# Mutating a nanobody against an AlpA family regulator

The target is an AlpA family transcriptional regulator from Gammaproteobacteria: MNDPKHSGVLRPPQAAEYLGMTTRHLYNVAERDPTFPRKIVFSARCVGWRREALDAWLKEKERAA

The starting binder is a nanobody: DVQLVESGGGLVQAGGSLRLSCAASGFTDSDHNMYWGRQAPGKGREWVSFISASGSYTRYASSVKGRFTISRDNAKNTLYLQMNNLKPEDTALYYCAKMAFDDVSLILSWGQGTQVTVSS

Folding the sequences together gives this model.
Amino acid sequence: MNDPKHSGVLRPPQAAEYLGMTTRHLYNVAERDPTFPRKIVFSARCVGWRREALDAWLKEKERAA
Amino acid sequence: DVQLVESGGGLVQAGGSLRLSCAASGFTDSDHNMYWGRQAPGKGREWVSFISASGSYTRYASSVKGRFTISRDNAKNTLYLQMNNLKPEDTALYYCAKMAFDDVSLILSWGQGTQVTVSS
Repeated sequence: MNDPKHSGVLRPPQAAEYLGMTTRHLYNVAERDPTFPRKIVFSARCVGWRREALDAWLKEKERAA
Repeated sequence: DVQLVESGGGLVQAGGSLRLSCAASGFTDSDHNMYWGRQAPGKGREWVSFISASGSYTRYASSVKGRFTISRDNAKNTLYLQMNNLKPEDTALYYCAKMAFDDVSLILSWGQGTQVTVSS
């Protein structure tokens, strides 16, 4: 499985999968952890996160673990 | 009880290849992201590679990208790391880890590791 050489925005199900959690858990983390990346809002019901932002956040969690 | 047992390490000449395995028990690994890490003598733990639970996403440290390939066989509950074009700086204790979040905290469960030694 290769990651293409391009930036991407992960919608909530893909972001949750990338982080190894449920979508419900993802939203709880985003609400409770002030260091979690800010979401990108395309419309009222269309949101996502930049993969590189999720990577940076996850790497910081890995360092603290 | 979560158990992770690494194997496949050994002594290899620079430019050579090794395939590491991580046998998991005590959990269903298809529900968890998995990691390979390494620790050289006198250094902190270094992140090597990541694979998502489904296998759809992988990530590599820049020092190993293009040379190492992470994969998993969820039917066998086993994680792999194919290491090609090995260099002396790849010498380290290699261990796998299971990722889980407890609320906002990342929890890692690690194996004991398998030694990889690359001679020049």

The site is mostly helical. Target residues Tyr18, Leu19, Met21, Trp57 and Leu58 offer a largely hydrophobic surface, accompanied by the acidic Glu17, Asp55 and Glu62. The nanobody meets it with all three CDR loops and framework residue Trp47. Numbering is sequential along each chain and follows no antibody scheme.

All structures and binding effects here are computed, so experiments might show something different.

## Y35K

What happens when lysine replaces the binder's Tyr35 in CDR1?

The design is expected to be a much weaker binder than its parent, the starting nanobody. Tyr35 lies against target Glu62 and hydrogen-bonds to it, whereas the lysine design has no reliably predicted pose. A complementary charge apparently cannot replace the ring and its hydroxyl.

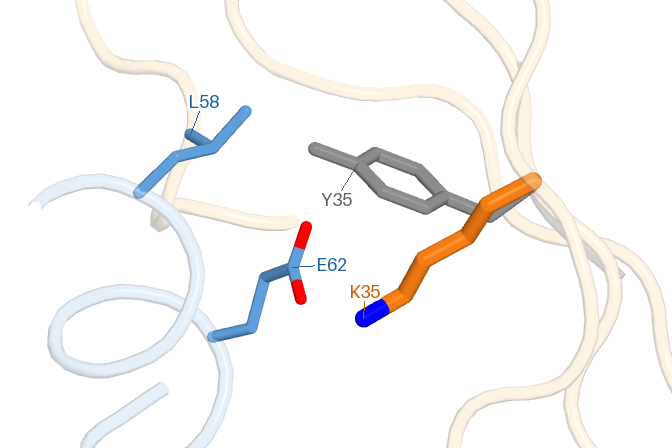
Y35K overlaid on the parent's pose, with the old side chain gray, the new one orange, and target Leu58 and Glu62 blue. Only one of the repeated predictions is pictured each time, with dashes for its possible hydrogen bonds; the discussion ignores those that don't recur across predictions.

## R59K

How does exchanging arginine for lysine at CDR2 position 59 play out?

A much weaker binder is expected. Arg59 forms salt bridges with target Asp55 and Glu62 and a hydrogen bond to Tyr18. Lysine keeps the charge, yet the pose becomes uncertain, perhaps because its amine cannot span the partners that arginine's broad guanidinium group reaches.

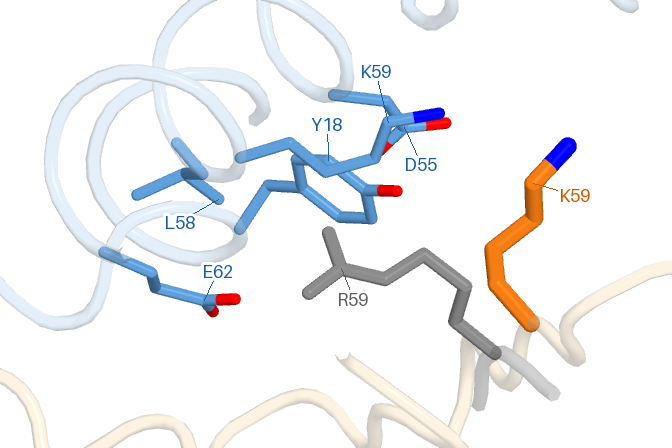
R59K beside target Tyr18, Asp55 and Glu62.

## F101I

What does isoleucine do in place of Phe101 in CDR3?

This design is expected to be a far weaker binder. Phe101 rests against target Met21, Trp57 and Leu58, and with isoleucine no dependable complex emerges. The shorter, branched side chain probably fills this hydrophobic patch less well.

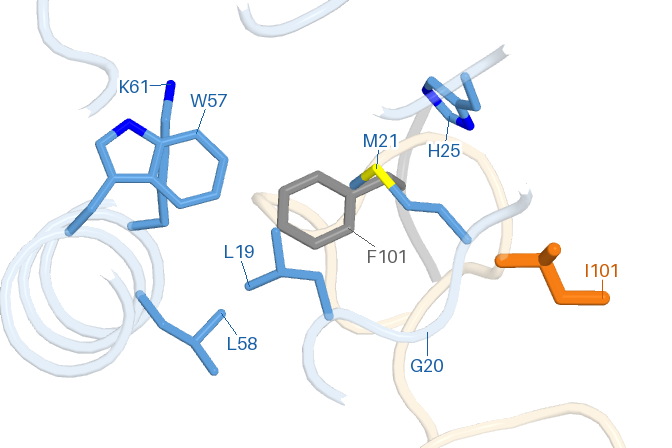
F101I on the parent's pose, near target Met21, Trp57 and Leu58.

## Y57M

How does the binder fare with methionine at CDR2 position 57?

It is expected to be much weaker. The parent's Tyr57 covers target Leu10, Glu17 and Tyr18, while the mutant cannot be placed with confidence. Flexible methionine may be a poor substitute for a flat, rigid ring.

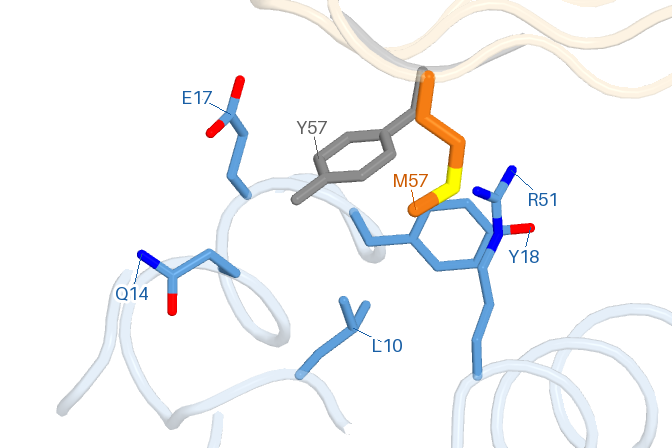
Y57M on the parent's pose, near target Leu10, Glu17 and Tyr18.

## S56G and R59K

What follows when CDR2 takes glycine at 56 together with lysine at 59?

The pair is expected to make a much weaker binder, and its pose is unresolved. Ser56 only grazes target Glu17, while Arg59 engages Tyr18, Asp55 and Glu62. R59K alone is enough for a large loss, so the glycine's effect is unknown.

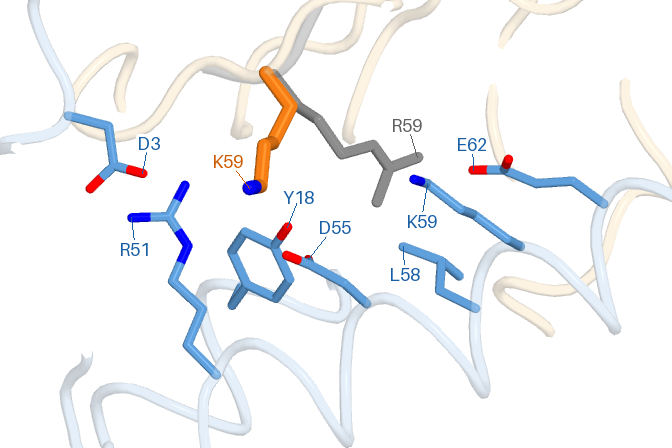
R59K from the double mutant on the parent's pose, near target Tyr18, Asp55 and Glu62.

## T58W

What if Thr58 in CDR2 becomes tryptophan?

The expectation is a far weaker binder, with no trustworthy pose. Thr58 hydrogen-bonds to target Arg51 through its own backbone, which tryptophan could also do, so that contact does not explain the loss. The added bulk may disturb the loop.

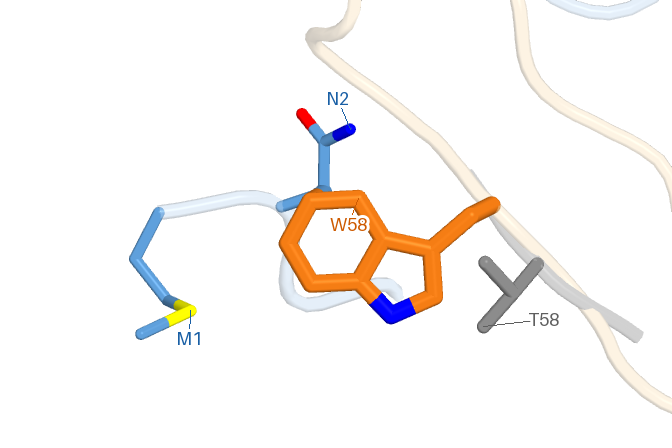
T58W with target Met1 and Asn2.

## R59I

How does isoleucine serve at binder position 59?

The design is expected to be a much weaker binder. Isoleucine can reproduce none of arginine's polar bonds to target Tyr18, Asp55 and Glu62, which plausibly explains why no convincing complex is predicted.

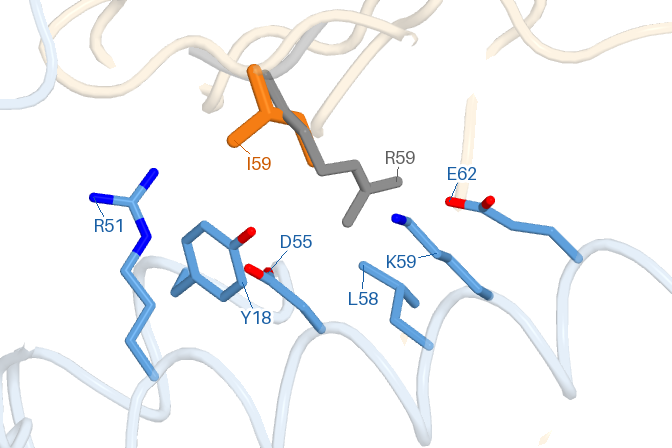
R59I on the parent's pose, near target Tyr18, Asp55 and Glu62.

## R59A and L108V

What comes of pairing alanine at CDR2 position 59 with valine at CDR3 position 108?

A far weaker binder is expected, and its placement is uncertain. Alanine removes the group that pairs with target Asp55 and Glu62, while valine shortens a side chain touching target Ala65. The other mutations at 59 cast suspicion on alanine, but this design cannot separate the effects.

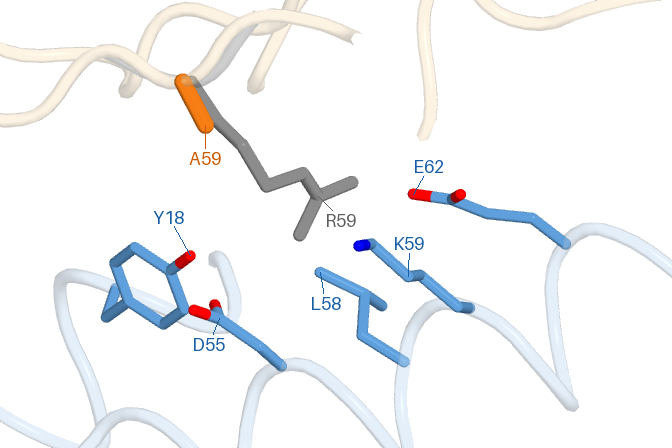
R59A from the double mutant on the parent's pose, near target Asp55 and Glu62.

## Y57S

What is the effect of serine in place of the binder's Tyr57?

It is expected to give a much weaker binder. Serine retains a hydroxyl but lacks the ring that lies on target Leu10, Glu17 and Tyr18, and no clear pose results. Together with Y57M, this suggests that the aromatic surface matters.

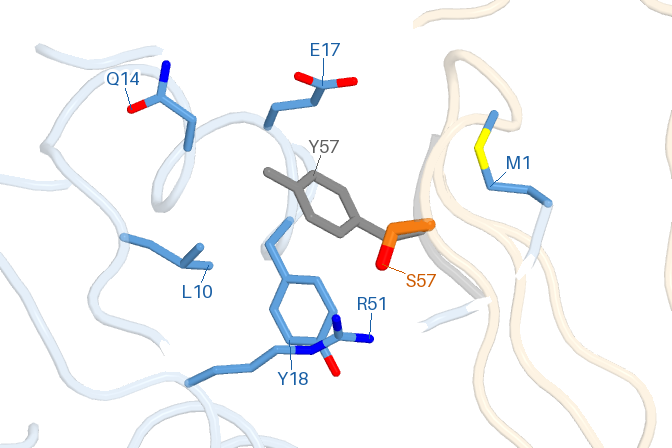
Y57S on the parent's pose, near target Leu10, Glu17 and Tyr18.

## F101W

What happens when tryptophan replaces Phe101 in CDR3?

The design is expected to be a much stronger binder, and it replaces the starting nanobody as parent. Trp101 keeps the contacts with target Met21, Trp57 and Leu58, reaches His25 and Lys61, and hydrogen-bonds to the backbone of Leu19. The larger ring and its NH donor appear to outweigh a lost contact between binder Met99 and target Leu19.

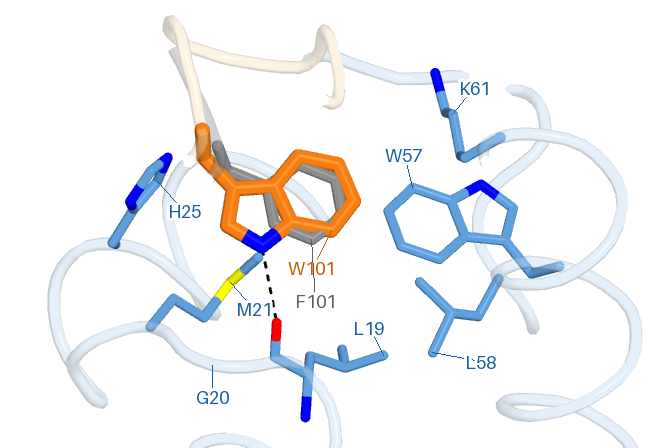
F101W among target Leu19, Met21, His25, Trp57, Leu58 and Lys61.

## R59A

With Trp101 in the binder, what does alanine alone do at position 59?

A weaker binder than the new parent is expected. The salt bridges to target Asp55 and Glu62 vanish, and Ala59 merely brushes Tyr18. The drop is smaller than in earlier designs mutated here, possibly because Trp101 helps hold the complex together.

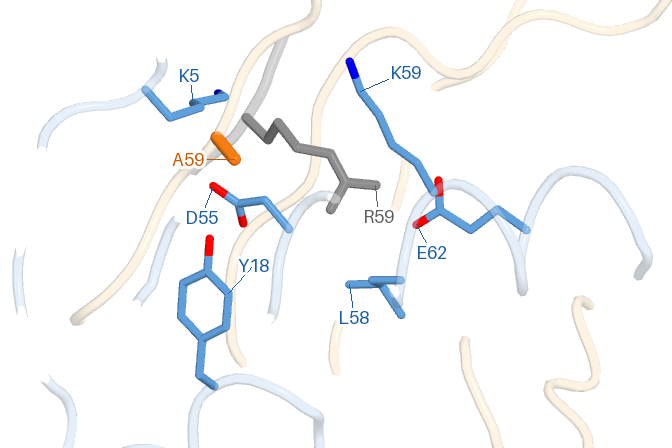
R59A beside target Tyr18, Asp55 and Glu62.

## S54Y and L106R

How do tyrosine at CDR2 position 54 and arginine at CDR3 position 106 act together?

They are expected to produce a far weaker binder, with no settled pose. In the parent, Ser54 hydrogen-bonds to target Glu17, and Leu106 lies along target Lys61, Glu62 and Ala65. Bulk at 54 or charge at 106 could be responsible, but neither mutation is tested alone.

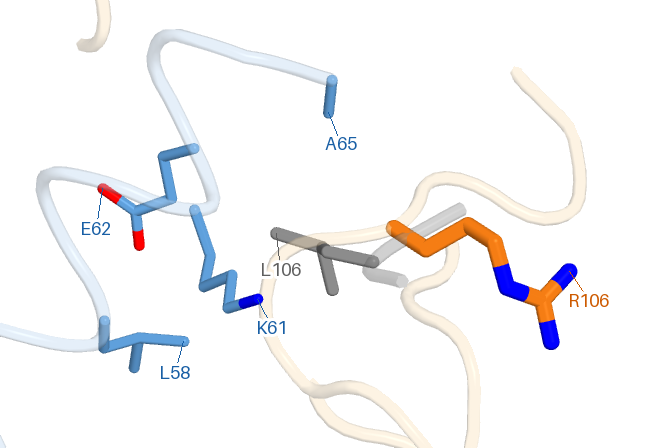
L106R from the double mutant on the parent's pose, near target Lys61, Glu62 and Ala65.

## S54R

What if the binder's Ser54 becomes arginine?

This binder is expected to be about as strong as the parent, and the mutation is not kept. Arg54 leans on target Glu17 without forming a salt bridge. Ser54's hydrogen bond to that glutamate is lost, but binder Ser56 gains one, which may balance the exchange.

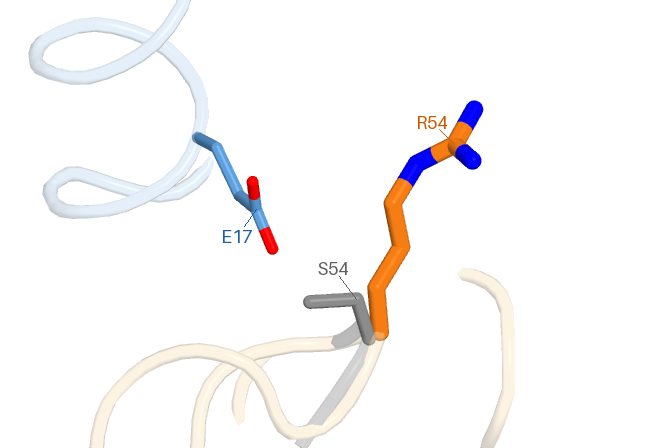
S54R beside target Glu17.

## S52T and S56R

What follows when CDR2 takes threonine at 52 and arginine at 56?

The result is expected to be a stronger binder, and both mutations join the parent. Each serine only skims target Glu17, whereas Thr52 sits against Tyr18 and Arg56 forms a salt bridge with Glu17. Added packing and charge pairing may both help, though their shares are unknown.

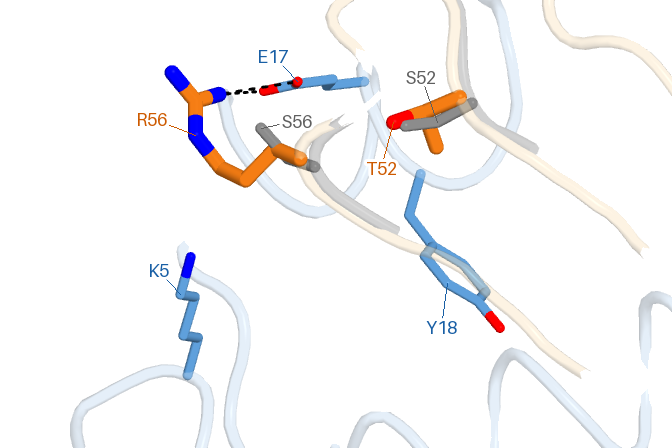
S52T and S56R with target Glu17 and Tyr18.

## V104P

How does proline fare in place of Val104 in CDR3?

A much weaker binder is expected, and the complex is no longer well defined. Val104 touches target Val29 and Asp33, and its backbone hydrogen-bonds to Lys61. Proline restricts backbone geometry, so it may bend the loop away from these partners.

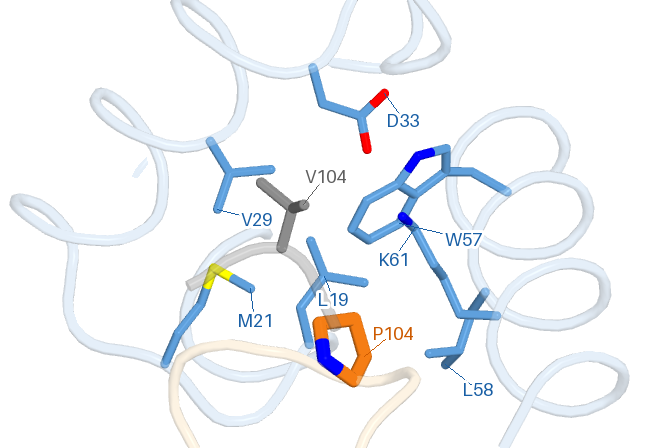
V104P on the parent's pose, near target Val29, Asp33 and Lys61.

## D103G

What does glycine do in place of Asp103 in CDR3?

Predicted binding is essentially unchanged, and the parent keeps Asp103. Glycine gives up the salt bridge to target Arg32 but preserves the backbone hydrogen bond to His25, while binder Val104 gains contact with Arg32. Either the salt bridge contributes little or the new packing offsets its loss.

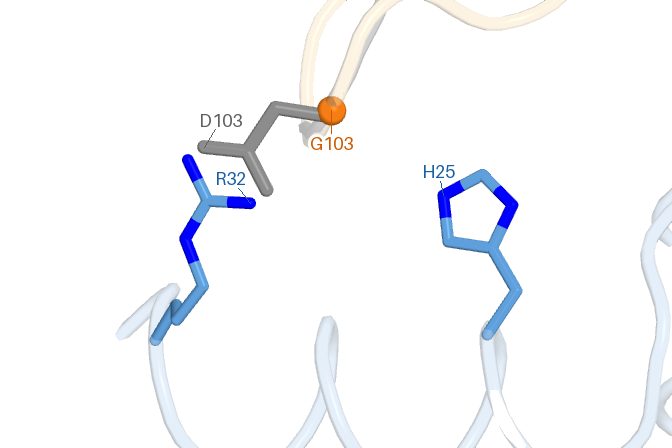
D103G beside target His25 and Arg32.

## D103H and L106W

What comes of placing histidine at 103 and tryptophan at 106 in CDR3?

The design is expected to be a far weaker binder. His103 keeps the backbone bond to target His25 but loses the Arg32 salt bridge, and Trp106 meets Lys61, Glu62 and Ala65 as leucine does.

Elsewhere, binder Asn33 loses a hydrogen bond to the backbone of target Glu17, and binder Met99 and Trp101 lose contact with target Leu58 and Lys61, respectively. Since D103G tolerates losing the salt bridge, a shift of the interface caused by either larger residue seems the likelier reason.

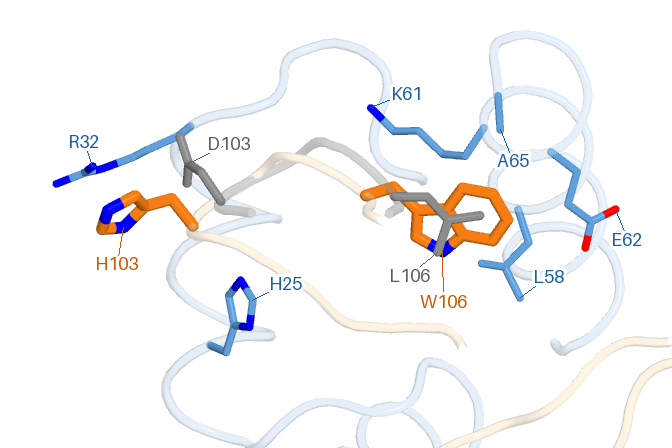
D103H and L106W with target His25, Arg32, Lys61, Glu62 and Ala65.

## F50Y

What is the effect of tyrosine in place of Phe50 in CDR2?

A stronger binder is expected, and this design becomes the parent. The ring stays against target Tyr18, and Tyr50 also hydrogen-bonds to that residue's backbone and touches target Leu58. The added hydroxyl seems to find a partner without sacrificing any packing.

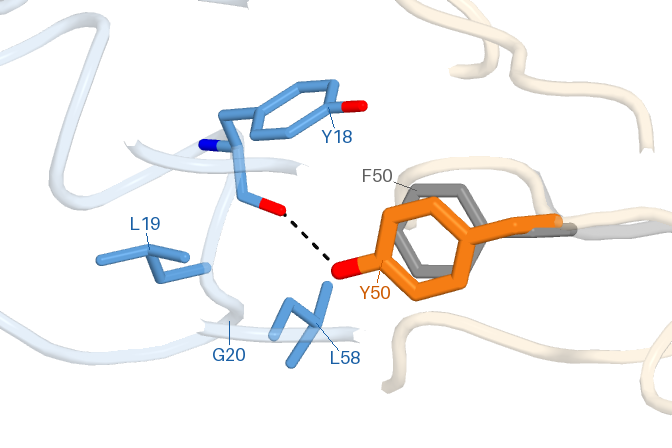
F50Y beside target Tyr18 and Leu58.

## T52Y and V104H

How does the binder respond to tyrosine at CDR2 position 52 and histidine at CDR3 position 104?

It is expected to be much weaker, with no reliable pose, so the parent stands. Thr52 fits against target Tyr18, and Val104 against target Val29 and Asp33. Rings may crowd places that suit small branched residues, though either mutation could account for the loss.

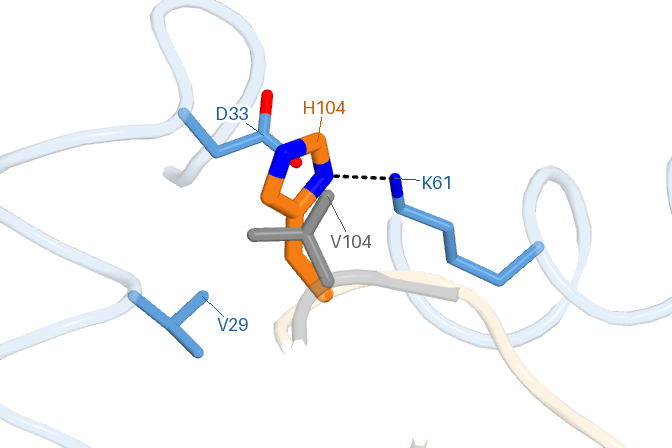
V104H from the double mutant with target Val29, Asp33 and Lys61.

## What this target wants from a binder

The best design carries F50Y, S52T, S56R and F101W and is expected to be a much stronger binder than the start: DVQLVESGGGLVQAGGSLRLSCAASGFTDSDHNMYWGRQAPGKGREWVSYITASGRYTRYASSVKGRFTISRDNAKNTLYLQMNNLKPEDTALYYCAKMAWDDVSLILSWGQGTQVTVSS

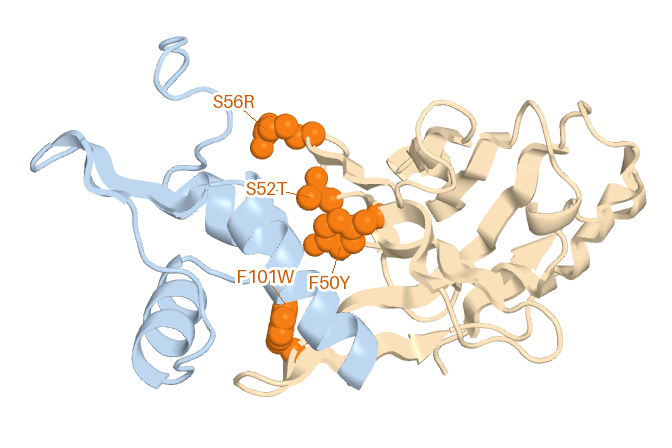
The final complex, with the target pale blue, the binder pale orange and the mutated side chains as orange spheres.

The predictions favor aromatic residues on the target's hydrophobic surface, especially ones that also hydrogen-bond to its backbone: tryptophan at binder position 101 and tyrosine at 50. They also favor keeping the binder's Tyr35 and Tyr57, where every non-aromatic replacement tried fares badly.

Facing the target's acidic residues, arginine is preferred at binder position 59, which in the final complex pairs with target Glu62 and lies against target Lys59. Binder Arg56 and Thr52 are favored as a pair beside target Glu17 and Tyr18. There is some latitude at binder positions 54 and 103, which accept arginine and glycine, respectively.

The predictions argue against replacing the binder's Arg59, even with lysine, and against isoleucine at 101, tryptophan at 58 or proline at 104. Larger residues at 52, 104 and 106 also look risky, although that evidence comes only from paired mutations.